A nanobody against bacterial ribosomal protein uS15

An exposed leucine, set among charged residues on a helix of the target, lay at the centre of the site, ringed by aromatic side chains from the starting nanobody. The target was uS15, a protein of the bacterial small ribosomal subunit.

Target sequence: MITKEEKQELVDRFGNGPDDTGTPEVQIAIFTKRIQRLTEHLKEHPNDNSTRHGLLDLVGKRRRLLNYLEDNEIERYRSIRDELELRK

Starting nanobody: QWQLVESGGGLVQAGGSLRLSCTASGFTSRIFAMGWYRQTAGNEREWVAFIFKLGATIYADSVKGRFTISRDNAKNTVYLQMNSLKPEDTAVYYCAALGNTKDLDLHWGQGTPVTVSS

Computed backbone of the complex, before any changes:
């Protein structure tokens, strides 16, 4: 899981205010960080099916939010996709 | 350009069986996992069963023991054998793939409707 400080950094970067955890971009960013950590965990613990369950939950939620932006807010979709690719 | 094409959906009575299939095309050899999500009206899409690159399979608790996922790597195809179907299994079933890229992006197909009547 991510730390409180890491979560606040993402809220500050992508949110519409310091407590804005509900904006799709904030949630997509949080899910992306968690996915990266679960993937790293699976490299160390390849038989951990509980982590595979969590991974599938997160990638599904993120895709849903990305599809929402793509369907309704195309410029925001493009922006968050570019931002996430740059951080990798 | 990659695509996921589902088939095998339909109408079936409770207790019956269906076999879904999904063929991936345009993918590189970098598929991390393939499987299915499903969605009922007004609800979030939820994963059902997945098979991972090295053969590990996982199932949602609601389908464990009734559904079996398998893969034919020569055809880039995965199958979902759905047995002992219940009305609550009624959903649109989406084939899904996780690309083995650093963003681990999820892609899903157009969906195939499954209706289980009582």

All structures and outcomes here were predicted by a model, and none was measured. Numbering runs sequentially along each chain, without an antibody scheme. Each candidate carried replacements in the parent sequence, meaning the best nanobody so far.

The first candidate had asparagine in place of Leu98, a CDR3 residue that rested on the target's Val59. Computed binding went down sharply, and the parent sequence stayed. The model could not place this variant reliably. A polar amide was probably a poor partner for valine, which offers no side-chain hydrogen bond to repay the loss of water.

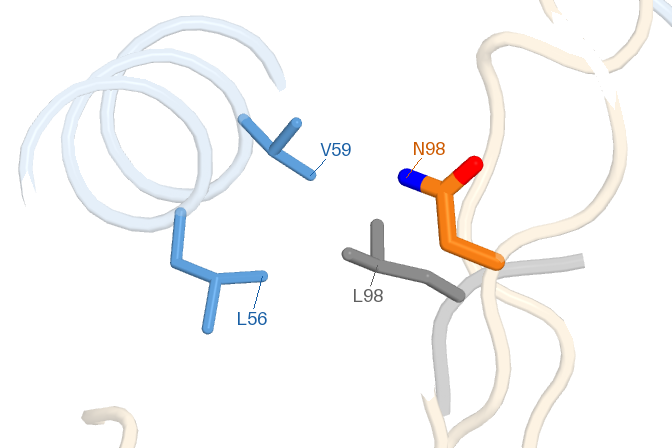
Asparagine (orange) in place of Leu98 (gray), with target Leu56 and Val59 in blue. Each close-up shows one of several predicted models, with close polar atoms joined by dashes; only those that persist from model to model count as bonds in the text.

Next came valine in place of Ile58, which lay in CDR2 against target Asn49, Arg52, His53 and Leu56. This candidate was more likely to bind, by the model, and became the parent sequence. Valine kept these neighbours except Leu56. A lost contact does not explain a gain, though the smaller side chain may have fitted more easily.

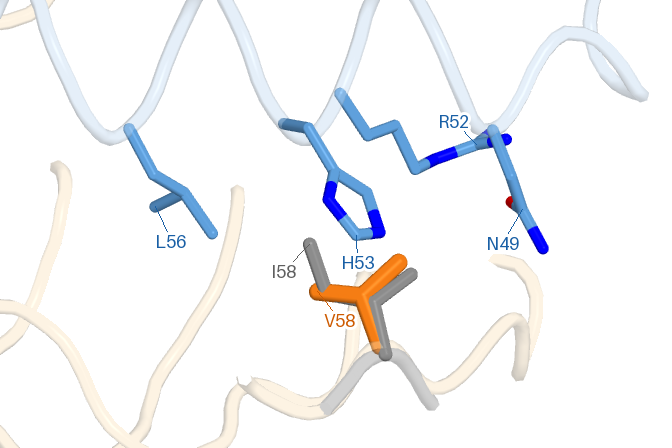
Valine in place of Ile58, with target Asn49, Arg52, His53 and Leu56.

The third candidate combined leucine in place of Phe32, histidine in place of Phe50 and valine in place of Leu106. Phe32 in CDR1 had grazed target Leu55, and Phe50 in CDR2 had covered Leu56. Leu106 in CDR3 had sat against target Val59 and Arg63, its backbone hydrogen-bonded to the arginine. The modelled interaction got much weaker. No dependable complex emerged; reduced nonpolar coverage was a plausible cause, but no single replacement could be blamed.

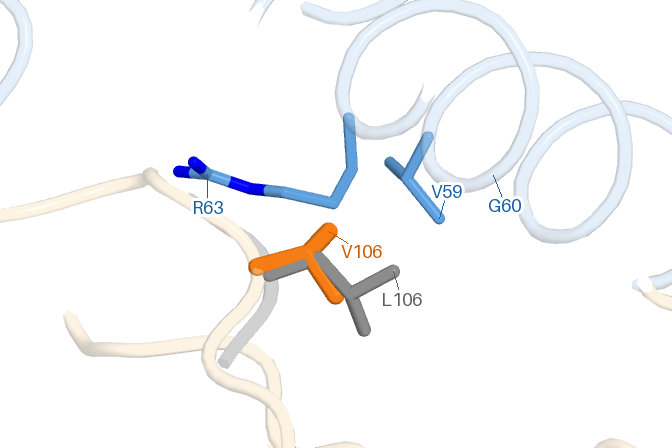
Valine in place of Leu106, laid onto the parent's pose, with target Val59, Gly60 and Arg63.

Tyrosine in place of Val58 was paired with isoleucine in place of Asp103. The valine had touched target Asn49, Arg52 and His53, while the CDR3 aspartate had met Leu86 and bonded through its backbone to Arg62. The pair was expected to hurt and was dropped. Tyr58 hydrogen-bonded to target Arg52 but left His53, and Ile103 traded Leu86 for Leu84. Binder Trp108 gained target Gly60, but binder Phe52 and Ala56 lost Leu56 and Arg52 respectively, suggesting that the bulky tyrosine had displaced CDR2.

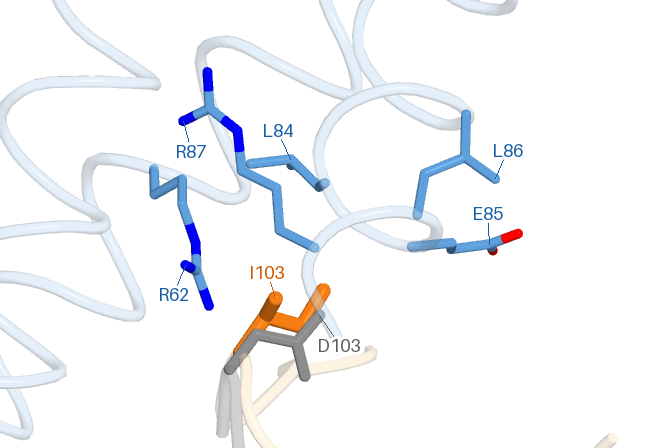
Isoleucine in place of Asp103, with target Arg62, Leu84 and Leu86.

The fifth candidate put tyrosine in place of Phe32, at the fringe of target Leu55, and tryptophan in place of Asp103, beside target Arg62 and Leu86. Computed binding went up, and both were carried forward. Tyr32 only brushed target Leu42 and Leu55. Trp103 kept the backbone bond and spread over target Arg62, Leu66 and Leu86. Its broad ring plausibly suited the leucines and the arginine's aliphatic stem, although neither replacement was tested alone.

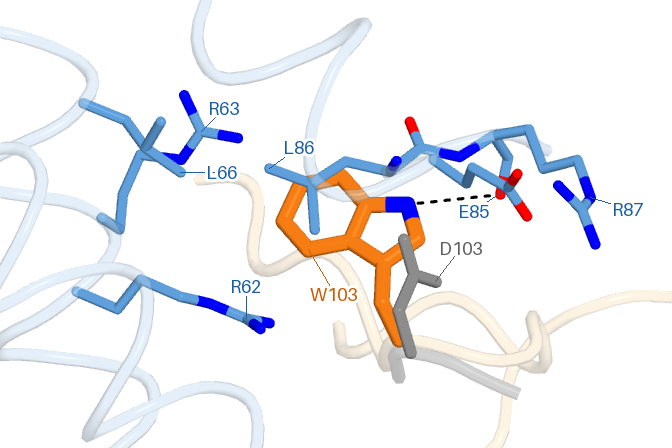
Tryptophan in place of Asp103, with target Arg62, Leu66 and Leu86.

Arginine in place of Tyr32, tyrosine in place of Leu98 and phenylalanine in place of Leu106 followed. Tyr32 had been peripheral, whereas both leucines had leaned on target Val59, and Leu106 also on Arg63. By the model, this candidate was far less likely to bind. Its position on the target was unresolved. The rings may have crowded Val59, or the new arginine may have been repelled by the basic surface.

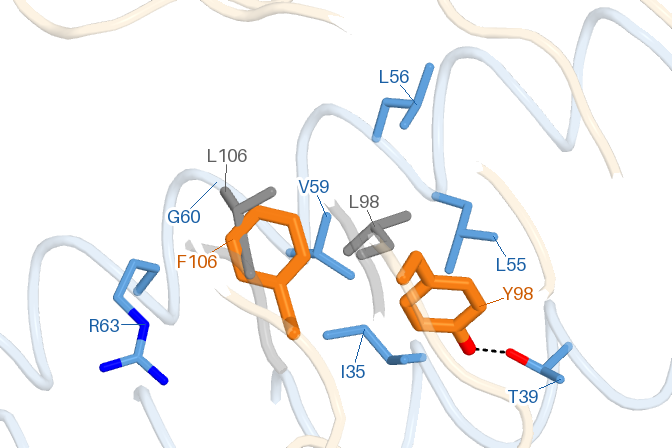
Phenylalanine in place of Leu106 and tyrosine in place of Leu98, with target Leu55, Val59 and Arg63.

The seventh candidate had only tyrosine in place of Phe50, which lay over target Leu56. It was expected to be a weaker binder, so phenylalanine stayed. The ring still met Leu56, but binder Trp47 lost its packing against target Asp57, and binder Asp105 its salt bridge to Arg63. The added hydroxyl perhaps fitted poorly in this nonpolar spot and shifted the interface.

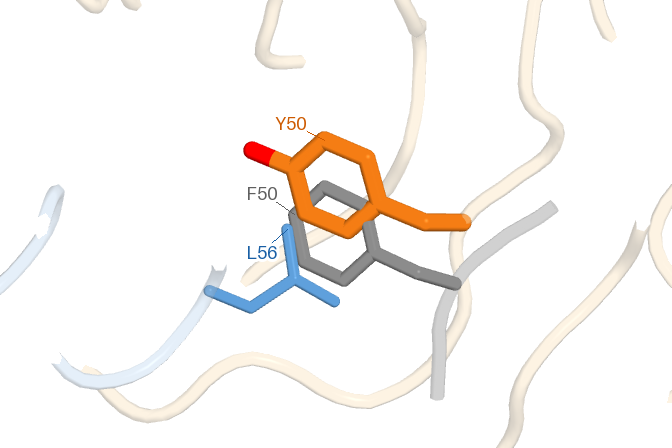
Tyrosine in place of Phe50, with target Leu56.

The eighth carried isoleucine in place of Thr57, asparagine in place of Lys102 and phenylalanine in place of Leu104. Thr57 had skimmed target Asn49, and Lys102 had held its positive charge near target Arg87. Leu104 had touched target Ile35, Thr39 and Leu55, with a backbone bond to Arg62. The modelled interaction got stronger, making this the parent sequence.

Ile57 remained marginal. Asn102 hydrogen-bonded to the target backbone at Leu84, Glu85 and Arg87, and through its own backbone to Gln36. Phe104 kept the leucine's partners except Leu55, binder Tyr32 reached target Thr39, and the salt bridge from binder Asp105 was lost. Relief of charge repulsion was a plausible contributor, but the replacements were not separated.

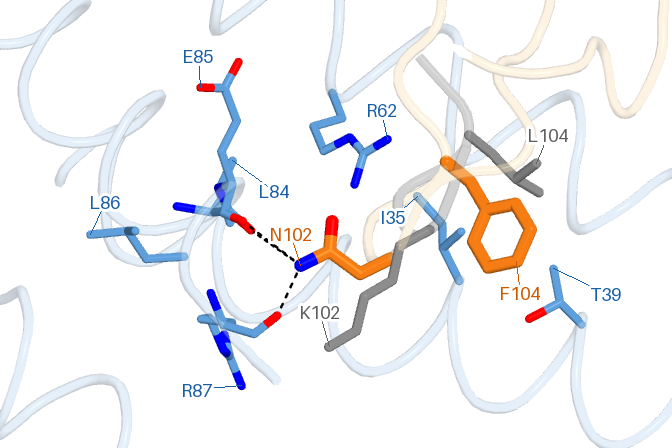
Phenylalanine in place of Leu104 and asparagine in place of Lys102, with target Ile35, Thr39, Arg62 and Leu84 through Arg87.

Isoleucine in place of Leu98 was then joined by leucine in place of Trp103. Leu98 had touched target Val59, and Trp103 had by now settled on Arg62, Leu66, Leu84 and Glu85. Computed binding held roughly level, and the parent sequence was retained. Ile98 still met Val59. Leu103 kept Leu84, Glu85 and the backbone bond to Arg62, while binder Asn102 lost its bond to Leu84. Both positions appeared to tolerate another sizeable hydrophobic residue.

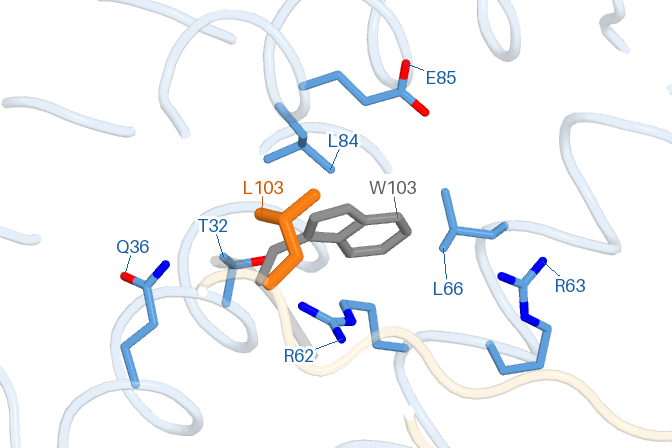
Leucine in place of Trp103, with target Arg62, Leu66, Leu84 and Glu85.

The tenth candidate had alanine in place of Asn102, methionine in place of Trp103 and histidine in place of Leu106. The first two old residues had engaged the target's C-terminal end, and the leucine its Val59 and Arg63. A much weaker binder was expected. Ala102 exchanged the asparagine's bonds for a backbone bond to target Arg62, which binder Phe104 lost. Met103 met target Leu66, Arg81 and Leu86, and His106 hardly reached Val59 or Arg63. CDR3 seemed to have slipped as polar and nonpolar anchors went together.

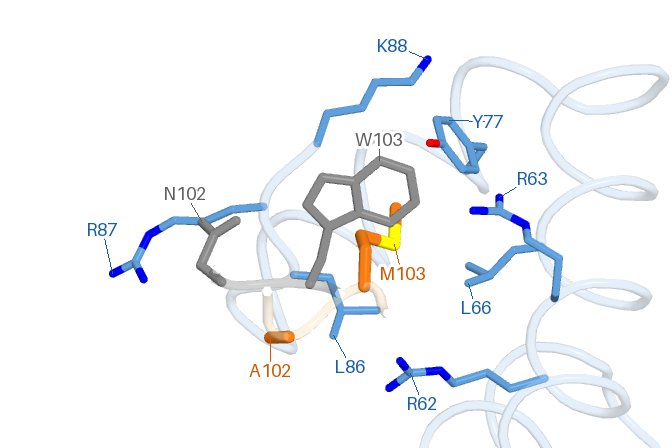
Methionine in place of Trp103 and alanine in place of Asn102, with the parent laid onto the new pose near target Arg62, Leu66 and Leu86.

Tryptophan in place of Val58 came with isoleucine in place of Leu106. The valine had faced target Asn49, Arg52 and His53, and the leucine Val59 and Arg63. Computed binding fell steeply, leaving no trustworthy arrangement to inspect. Tryptophan was probably too large, though isoleucine's branching near the backbone could also have mattered.

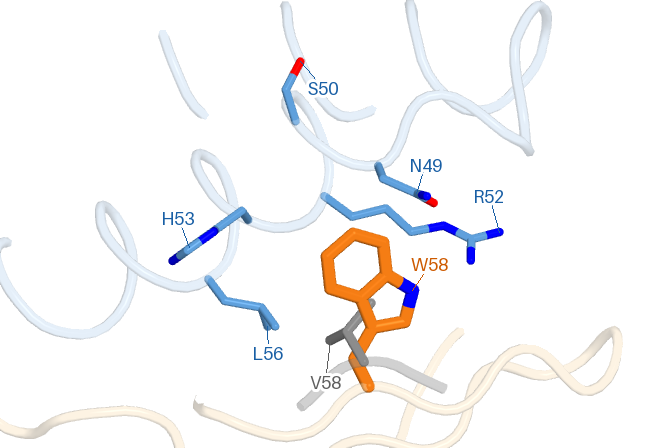
Tryptophan in place of Val58, with target Asn49, Arg52, His53 and Leu56.

The twelfth candidate used leucine in place of Ile57, isoleucine in place of Phe104 and phenylalanine in place of Leu106. Ile57 had grazed target Asn49, Phe104 had covered Ile35 and Thr39, and Leu106 had covered Val59 and Arg63. The set was expected to hurt badly. Leu57 stayed peripheral, Ile104 moved to target Leu86, and Phe106 kept the leucine's neighbours. Positions 104 and 106 lost their backbone bonds to target Arg62 and Arg63, suggesting that side-chain shape helped align the loop.

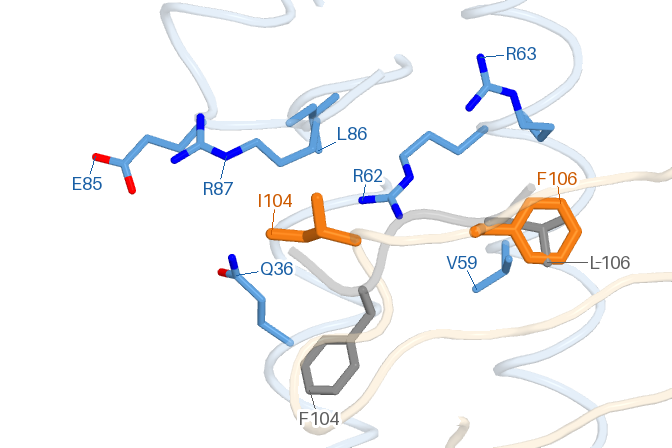
Isoleucine in place of Phe104 and phenylalanine in place of Leu106, with target Val59, Arg62, Arg63 and Leu86.

Another candidate had arginine in place of Tyr32, proline in place of Phe52 and tyrosine in place of Asn102. Tyr32 had touched target Thr39, Phe52 had spanned Arg52, Leu55 and Leu56, and Asn102 had bonded to Gln36 and the C-terminal backbone. The model rated it much less likely to bind and found no convincing placement. Proline may have distorted CDR2 while removing an aromatic contact, but its share was unknown.

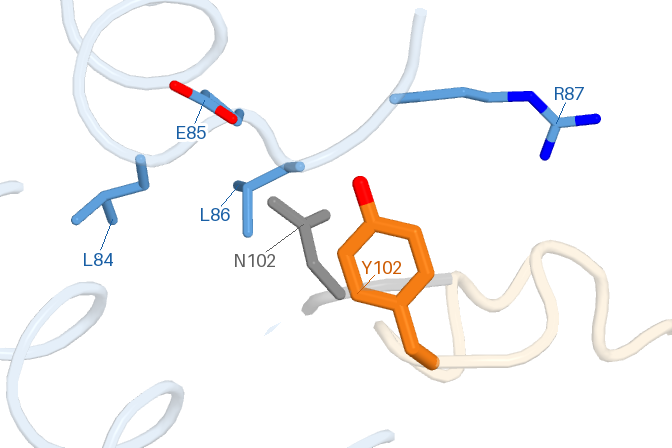
Tyrosine in place of Asn102, with target Leu84 through Arg87.

Histidine in place of Val58, opposite target Asn49, Arg52 and His53, was tried alone. The modelled interaction got weaker, and valine stayed. Histidine kept those neighbours and added a hydrogen bond to His53, so the contacts did not explain the decline. Together with the earlier variants here, it suggested a preference for a small side chain.

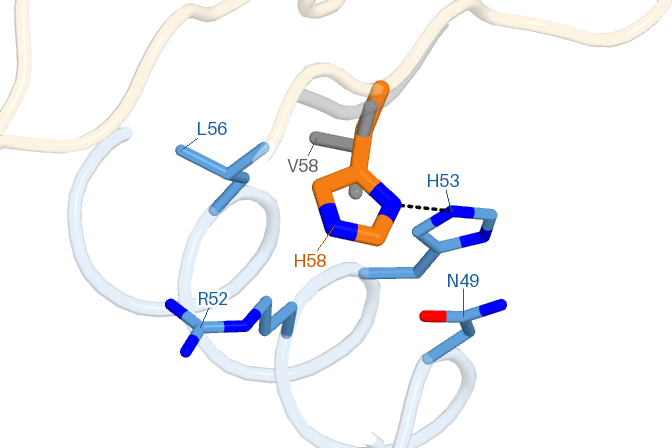
Histidine in place of Val58, with target Asn49, Arg52, His53 and Leu56.

Aspartate in place of Asn102 altered the residue bonded to target Gln36, Leu84, Glu85 and Arg87. Computed binding was essentially unchanged, and the parent sequence stood. Asp102 kept only the Gln36 bond, while binder Asp105 regained its salt bridge to target Arg63. Either favourable charge offset the lost bonds, or those bonds mattered little.

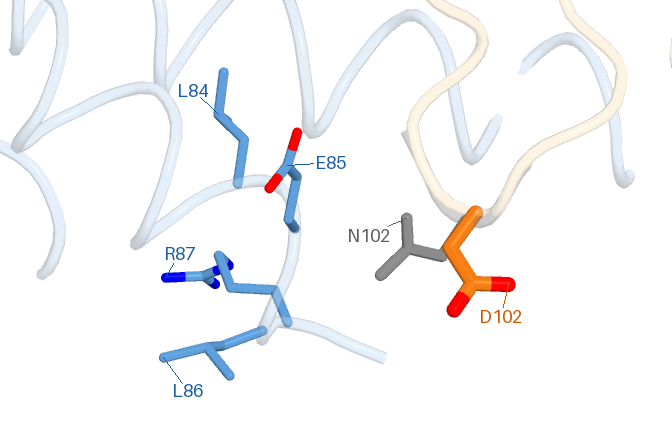
Aspartate in place of Asn102, with target Leu84 through Arg87.

The sixteenth candidate put isoleucine in place of Phe50, threonine in place of Phe52 and asparagine in place of Phe104. The CDR2 rings had shared target Leu56, and Phe104 had lain on Ile35 and Thr39. This was expected to be a far weaker binder. No reliable complex was obtained, probably because so much hydrophobic surface had been removed at once.

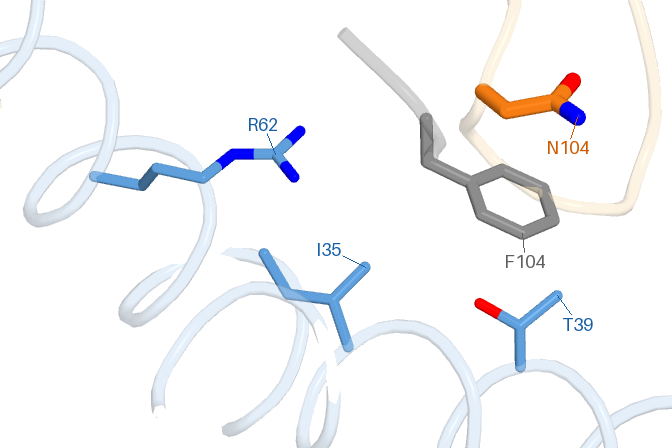
Asparagine in place of Phe104, with target Ile35, Thr39 and Arg62.

The best design overall was the eighth candidate, which differed from the start by Tyr32, Ile57, Val58, Asn102, Trp103 and Phe104. By the model it was far more likely to bind than the starting nanobody, and its interface was predicted with confidence.

Final sequence: QWQLVESGGGLVQAGGSLRLSCTASGFTSRIYAMGWYRQTAGNEREWVAFIFKLGAIVYADSVKGRFTISRDNAKNTVYLQMNSLKPEDTAVYYCAALGNTNWFDLHWGQGTPVTVSS

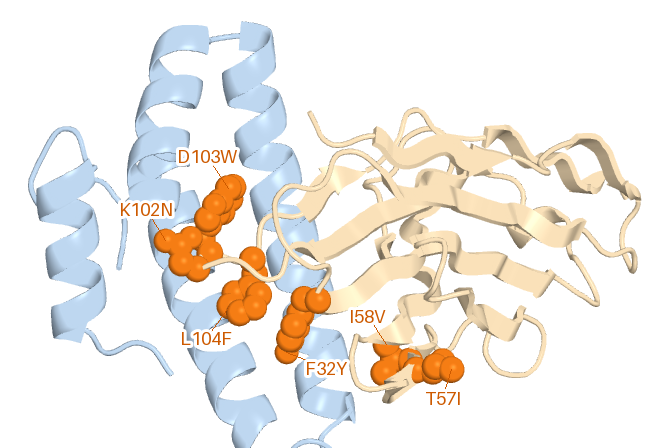
The final complex, with the target pale blue, the binder pale orange and side chains that differ from the start as orange spheres.

The predictions favoured a hydrophobic cover for the target's Leu56 and Val59. On the binder, that meant Trp47, Phe50 and Phe52 around the leucine, and leucine or isoleucine at 98 plus Leu106 against the valine, with a compact valine at 58. Framework residues Tyr37, Glu44 and Trp108 also made contact but, like Trp47, were never varied. In CDR3, the favoured designs had a large nonpolar residue at 103, phenylalanine at 104, asparagine or aspartate at 102, and backbone bonds to target Arg62 and Arg63.

The predictions went against asparagine at 98, tyrosine at 50 and histidine at 58. With less certainty, because these were judged only in combinations, they also went against larger rings at 58, positive charge at 32 or 102, stripping away the aromatic contacts and replacing Leu106.